# Editing a nanobody against the GTP-binding protein EngB

The target, probable GTP-binding protein EngB from Bacteroidota: MEIKQAEFLTSSAKPTQCPNPDKPEYAFIGRSNVGKSSLINMLCDRNSLAKTSSTPGKTQLINHFVINSDWYLVDLPGYGYAKVSKTQRKTFKLLIDGYLRHRSNLMCLFILVDIRHKPQKVDIEFMYQMGEWGVPFVVVFTKADKLKPGEVEKNVTEYKNALLQDWEELPDFFISSATKNQGKDEILSFIEQVNQNW

The starting design, a 119-residue nanobody: EVQLVESGGGVVQPGGSLRLSCAASGSVSSRFLMAWYRQAPGKQRELVALIISGSPVKSADSVKGRFTISRVNAKDTVYLQMNSLRPEDTALYYCYMYATTYTGAGTYWGQGTLVTVSS

Predicted complex (target, then binder):
Amino acid sequence: MEIKQAEFLTSSAKPTQCPNPDKPEYAFIGRSNVGKSSLINMLCDRNSLAKTSSTPGKTQLINHFVINSDWYLVDLPGYGYAKVSKTQRKTFKLLIDGYLRHRSNLMCLFILVDIRHKPQKVDIEFMYQMGEWGVPFVVVFTKADKLKPGEVEKNVTEYKNALLQDWEELPDFFISSATKNQGKDEILSFIEQVNQNW
Amino acid sequence: EVQLVESGGGVVQPGGSLRLSCAASGSVSSRFLMAWYRQAPGKQRELVALIISGSPVKSADSVKGRFTISRVNAKDTVYLQMNSLRPEDTALYYCYMYATTYTGAGTYWGQGTLVTVSS
């Protein structure tokens, strides 16, 4: 897929404020500093389309972008953010859960995990919840350029093994690096194939 | 070489049920997208149901509530459960996959399995 246009559309504080579900939609989520903004910018051939909030306690919103006038890219607030108040964490959870459970045009959720880190319980529990709700998702390992090739394979294998302790079937995985444009063509080709069936 | 093989087609009376199966052979790393399509005589091929990873995401309006797509990764198999079959469901049913192999990402089609619904 060639990216011809990528434009910010709107921010939503509630799932009911999201745009008309008239296009196929792909949402991106992960914990702080997983590289979500860098991945989105890589996918869209932009330097600063998606911005990272570094201020704990600020309200995070659902941000919609329109790509090629054809599909929605959604930048979701993170989950499991430990440096915000209990009240704000609950508000983010309600926003995210409401969006994920009710967004009728959501074709796939991309769950970002940093390949350098061991499997985190919060990420695994989030994926488990998506499986229970029937939310279509794939996992994107980020920052693969920070590891040697053998370390990439080792860490992917450890992650898969951690999931298999509670799961009989694994989700599908992309491996990415925003600095090396790794995984870009595979992710965009996947989206293109899904869009052809919209 | 990745190959998709459909099975489970046949002749059934209106109101009956069939379960179609699609097995992938060969070395497949990730099966991001799997689907069932159908082509009735004299018509264009149309999407029946789509599954991303393990979650159904879309089905044709004409089959909603009657057809269910599912996937079993341990058997490298996708299924289409067809209930309350109607004569207009008569078609050649094709399996489709977007997947990665060690040679890269690609799309794959089966040869099709015939479903005939007639009294």

The site was a hydrophobic patch formed by the target's Pro136, Phe174, Phe190 and Val194, bordered by Glu169, Asp172 and Gln193. All three binder CDR loops reached it, with help from the framework. Numbering runs sequentially along each chain.

All structures and binding effects described here came from prediction, not measurement. Each candidate was built on, and compared with, the best design so far, called the template.

## Ser53Tyr and Val57Tyr

Predicted binding was far weaker with Ser53Tyr and Val57Tyr. In the template, these CDR2 residues had respectively hydrogen-bonded to the target's Asp172 and rested on its Pro136. The candidate had no reliable pose, perhaps because one or both rings were too bulky.

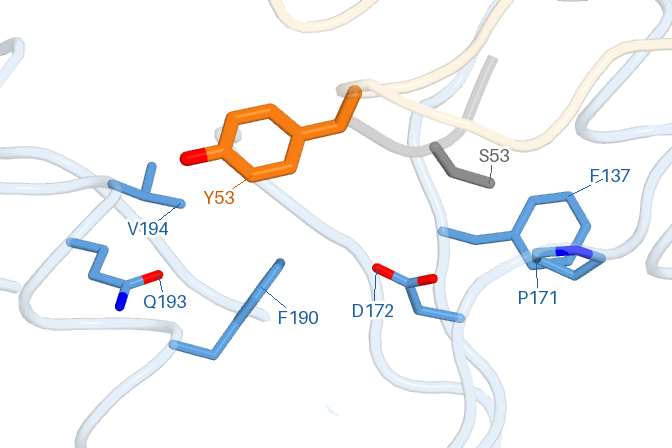
Ser53Tyr near the target's Phe137, Pro171 and Asp172, with the old side chain gray, the new one orange and target residues blue. Only one of the repeated predictions is pictured each time, with dashes for its possible hydrogen bonds; the text follows the consensus of the predictions, so the two can differ.

## Ser53Gly and Ala105Ser

Ser53Gly with Ala105Ser performed about like the template in silico. Glycine gave up the hydrogen bond to the target's Asp172, while Ser105 in CDR3 only grazed its Glu186. That bond appeared dispensable, but the template stayed.

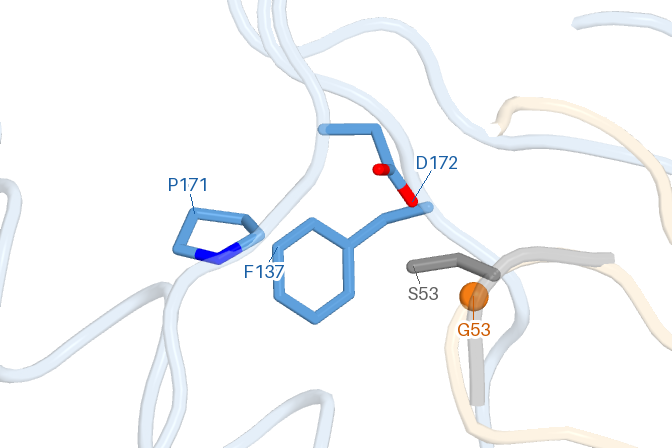
Ser53Gly beside the target's Phe137, Pro171 and Asp172.

## Phe32Asn and Leu33Pro

The CDR1 pair Phe32Asn and Leu33Pro was computed to be highly unfavorable. Phe32 had lain against the target's Asp172, Phe173, Phe174 and Phe190, and Leu33 against Gln193 and Val194. No dependable pose emerged. Lost hydrophobic packing or proline's constraint on the backbone could have been responsible.

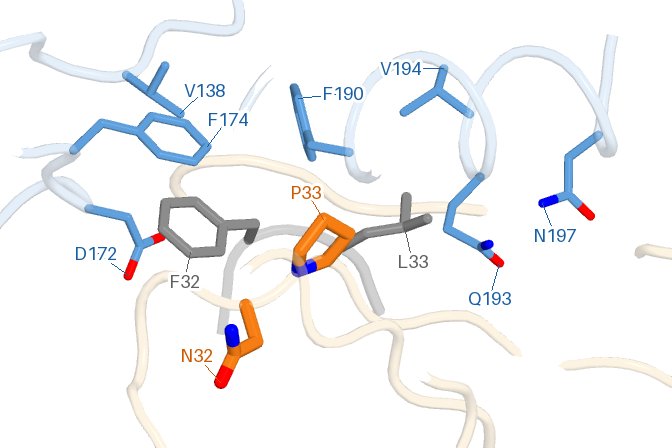
Phe32Asn and Leu33Pro, overlaid on the template's pose, near the target's Phe174, Phe190 and Val194.

## Gly54Arg and Ser55Val

The candidate carrying Gly54Arg and Ser55Val outperformed the template in silico. Where Gly54 in CDR2 had made no steady contact, arginine formed a salt bridge with the target's Glu169. Val55 lost serine's hydrogen bond to the target's Val135 backbone but packed against Gly134 as well as Pro136. Either the charge pairing or the nonpolar contact could have helped, and both edits entered the template.

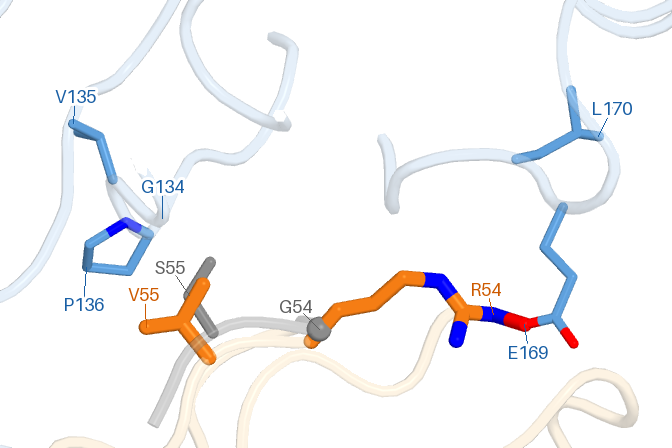
Gly54Arg and Ser55Val with the target's Gly134, Pro136 and Glu169.

## Ile52Tyr and Ala105Arg

Ile52Tyr plus Ala105Arg proved far inferior by the score. Ile52 had nestled among the target's Met107, Cys108, Pro136, Phe190 and Val194, and Ala105 had touched Glu186. The candidate could not be placed with confidence. Tyrosine may have overfilled the hydrophobic hollow, though the arginine could also have contributed.

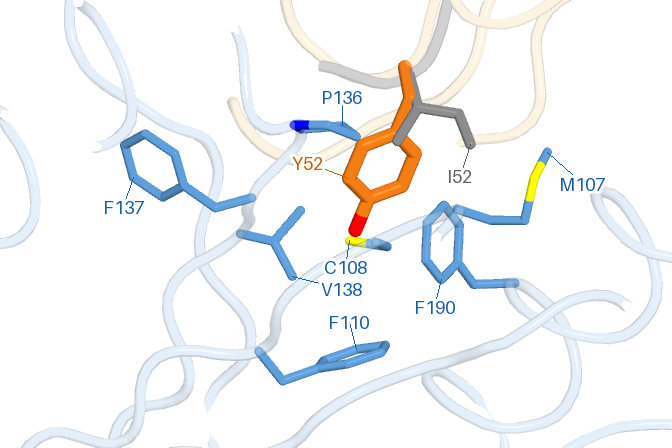
Ile52Tyr, overlaid on the template's pose, among the target's Cys108, Pro136 and Phe190.

## Phe32Asn and Ser53Gly

Combining Phe32Asn with Ser53Gly made predicted binding stronger, and this candidate became the template. Asn32 kept contact with the target's Phe174 and Phe190 and added a hydrogen bond to its Phe173 backbone. Gly53 barely reached the target's Asp172, which the binder's Ser30 and Arg31 also released. Meanwhile, the binder's Ser29 and Ser30 settled against Phe173, with Ser29's backbone bonding to the target's Lys160.

Ser53Gly had been neutral in another pairing, which hinted at a role for asparagine without isolating it. The result also made proline the likelier problem in the earlier CDR1 pair.

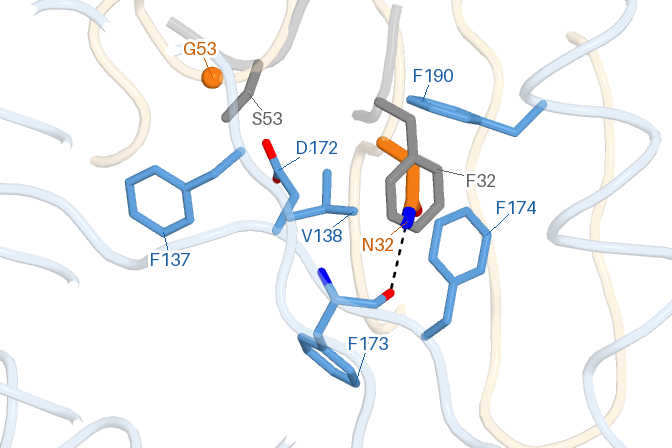
Phe32Asn and Ser53Gly near the target's Asp172, Phe173, Phe174 and Phe190.

## Ile52Val and Tyr98Leu

With Ile52Val and Tyr98Leu, the design underperformed badly in silico. The shorter Val52 no longer reached the target's Cys108. Tyr98 in CDR3 had spanned the target's Phe174, Glu186, Ser189, Phe190 and Gln193, whereas leucine retained only Ser189. Both edits reduced packing, a plausible reason for the drop.

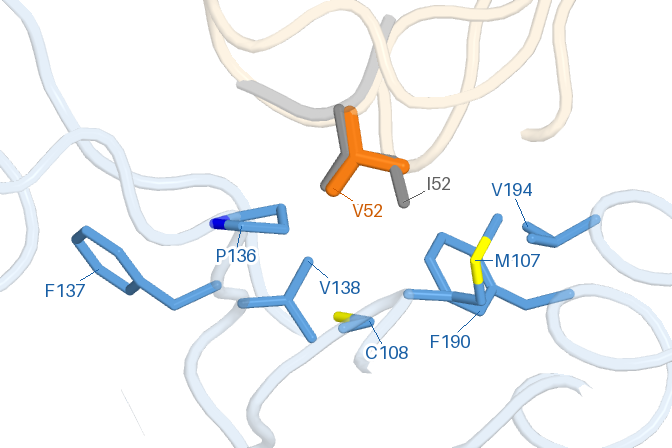
Ile52Val facing the target's Cys108, Pro136 and Phe190.

## Tyr98Arg and Thr100Leu

Tyr98Arg and Thr100Leu together were computed to be strongly unfavorable. Both original residues had leaned on the target's Phe174, and their replacements yielded no trustworthy pose. A flexible, charged arginine was probably a poor substitute for a ring on this surface, although leucine's effect was not separated.

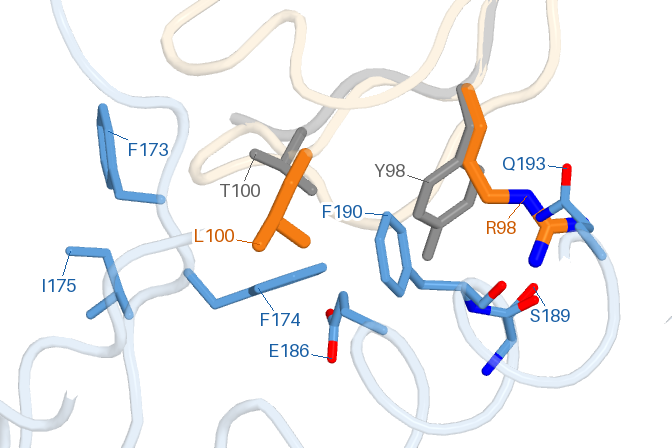
Tyr98Arg and Thr100Leu, overlaid on the template's pose, near the target's Phe174, Glu186 and Phe190.

## Tyr96Phe and Tyr98Phe

Predicted binding hardly changed with Tyr96Phe and Tyr98Phe. Removing these CDR3 hydroxyls cost hydrogen bonds to the target's Gln193 and Glu186 backbone, respectively. Yet Phe96 still touched Gln193, and Phe98 preserved most of tyrosine's packing, suggesting that the rings mattered more. The template was retained.

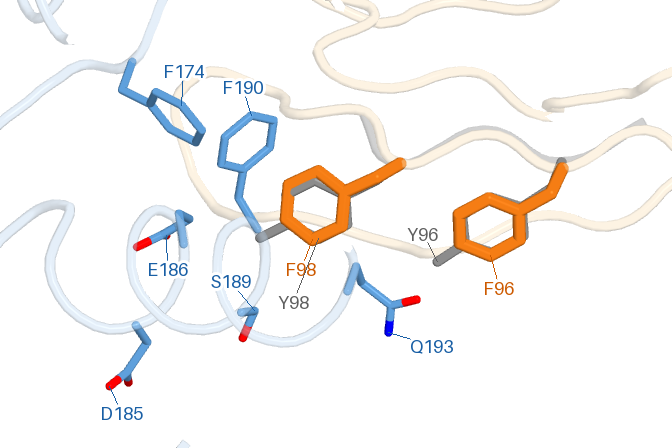
Tyr96Phe and Tyr98Phe against the target's Phe174, Phe190 and Gln193.

## Ile52Asn and Val55Tyr

By the score, Ile52Asn with Val55Tyr was far inferior. The template's isoleucine and valine had both packed against the target's Pro136, and the candidate lacked a credible pose. Burying a polar amide at position 52 may have been costly, and tyrosine may have crowded the target's Gly134.

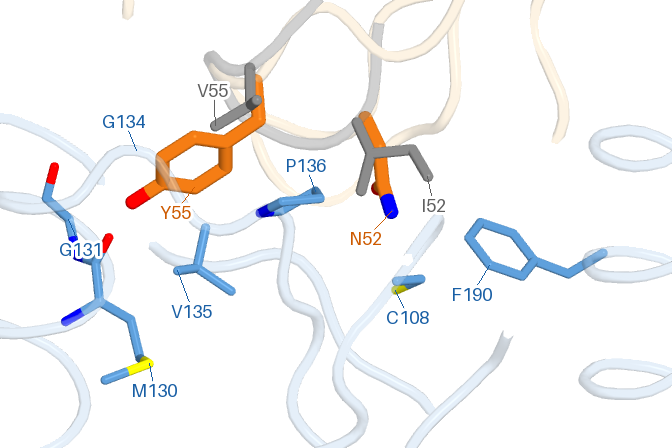
Ile52Asn and Val55Tyr, overlaid on the template's pose, near the target's Cys108, Gly134 and Pro136.

## Ser29Thr and Tyr96His

Ser29Thr and Tyr96His were computed to be roughly neutral and were not kept. Thr29 stayed against the target's Phe173 but lost the backbone bond to Lys160. Histidine, another polar ring, took over tyrosine's hydrogen bond to the target's Gln193.

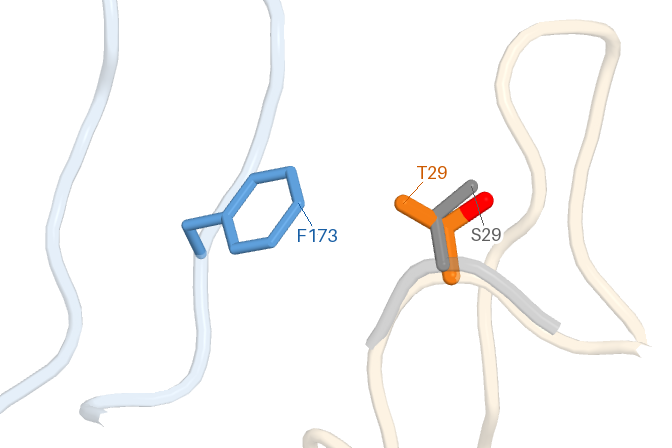
Ser29Thr beside the target's Phe173.

## Asn32Thr and Val57Trp

Predicted binding was weaker after Asn32Thr and Val57Trp. Thr32 gained contact with the target's Val138 but lost the hydrogen bond to its Phe173 backbone. Trp57 added the target's Leu106 to valine's partners, Met107 and Pro136. The extra packing may not have repaid the lost bond, or tryptophan may have fitted poorly.

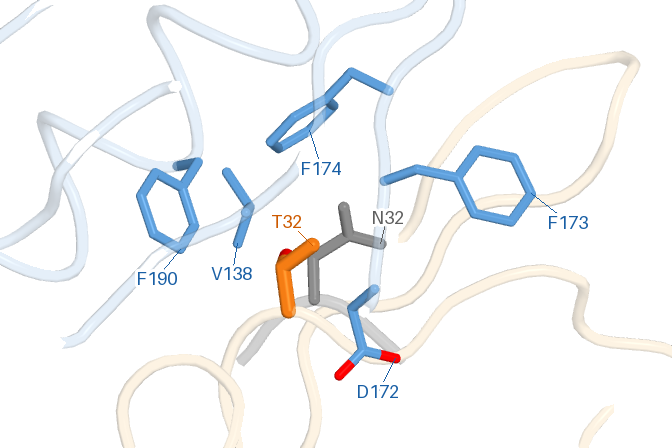
Asn32Thr among the target's Val138, Phe173, Phe174 and Phe190.

## Lys58Ile and Tyr98Ser

The Lys58Ile and Tyr98Ser candidate underperformed by a wide margin in silico, and its pose shifted. Ile58 in CDR2 traded lysine's hydrogen bonds to the target's Val194 and Gln196 backbone for packing against Val194 and Asn197. Ser98 bonded to the target's Asp172 but abandoned all of tyrosine's contacts. Since the Lys58 bonds had also vanished in the neutral Tyr96Phe and Tyr98Phe candidate, the missing ring was the likelier cause.

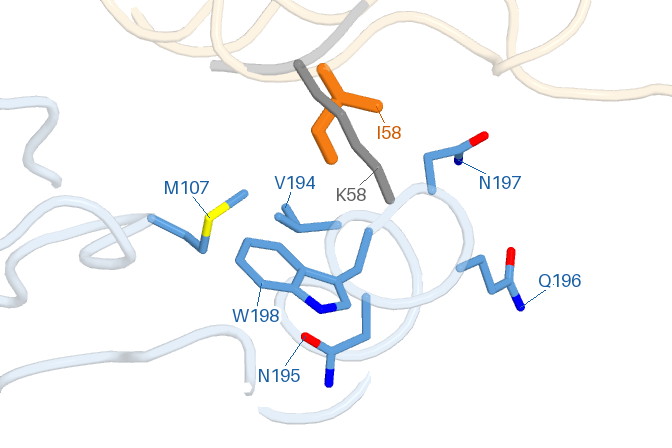
Lys58Ile near the target's Val194, Gln196 and Asn197.

## Ser30Thr and Tyr102Phe

Ser30Thr with Tyr102Phe came out level by the score, leaving the template in place. Thr30 kept serine's contacts with the target's Phe173 and added a hydrogen bond to Asp172. Phe102 in CDR3 covered the same target residues as tyrosine (Val152, Glu153, Val156, Phe173 and Ile175), so the hydroxyl seemed unnecessary.

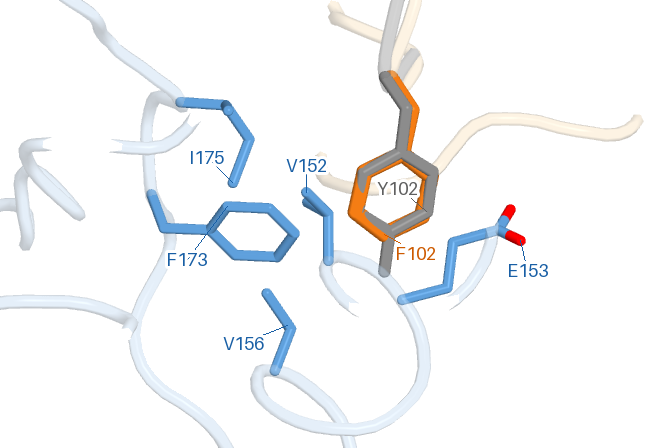
Tyr102Phe against the target's Val152, Val156, Phe173 and Ile175.

## Ser29Thr and Val57Leu

Ser29Thr and Val57Leu left predicted binding essentially unchanged, and neither was adopted. Thr29 lost the bond to the target's Lys160 and only brushed Phe173. Leu57 met the target's Met107 and Pro136 just as valine had, so its extra length brought no new partner.

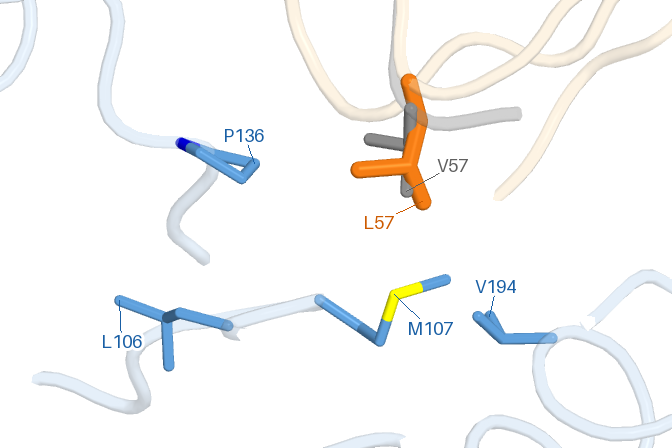
Val57Leu beside the target's Met107 and Pro136.

## The final design

The best design carried Phe32Asn, Ser53Gly, Gly54Arg and Ser55Val. It far outperformed the starting nanobody in silico, with a confidently predicted interface.

Its sequence: EVQLVESGGGVVQPGGSLRLSCAASGSVSSRNLMAWYRQAPGKQRELVALIIGRVPVKSADSVKGRFTISRVNAKDTVYLQMNSLRPEDTALYYCYMYATTYTGAGTYWGQGTLVTVSS

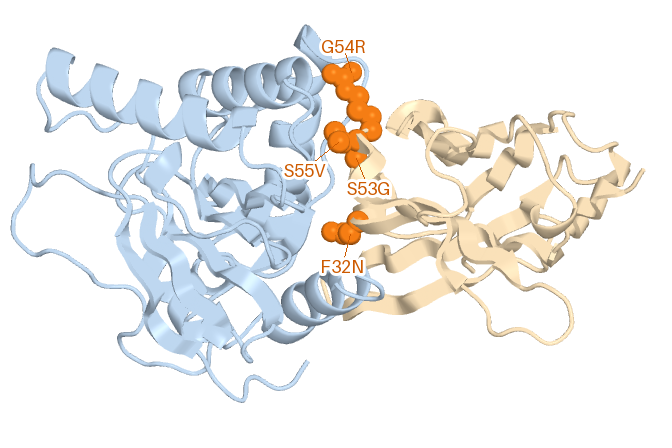
The whole final complex, with the target pale blue, the binder pale orange and side chains that differ from the start as orange spheres.

## What this target wants from a binder

The predictions favored a hydrophobic center: isoleucine at binder position 52 against the target's Cys108, Pro136 and Phe190, and an aromatic ring at 98 across Phe174 and Phe190. Modest aliphatic side chains at 55 and 57 suited the target's Pro136, while rings at 96 and 102 worked with or without a hydroxyl.

Around that center, they favored binder Asn32 bonding to the target's Phe173 backbone, a small residue at 53 and Arg54 pairing with the target's Glu169. The binder's framework Arg71, never edited, kept its salt bridge to the target's Asp172.

The predictions argued against replacing Ile52, removing the ring at 98, placing proline at 33 or putting bulky aromatics at 53, 55 or 57. Because edits always came in pairs, each of these preferences remains an inference.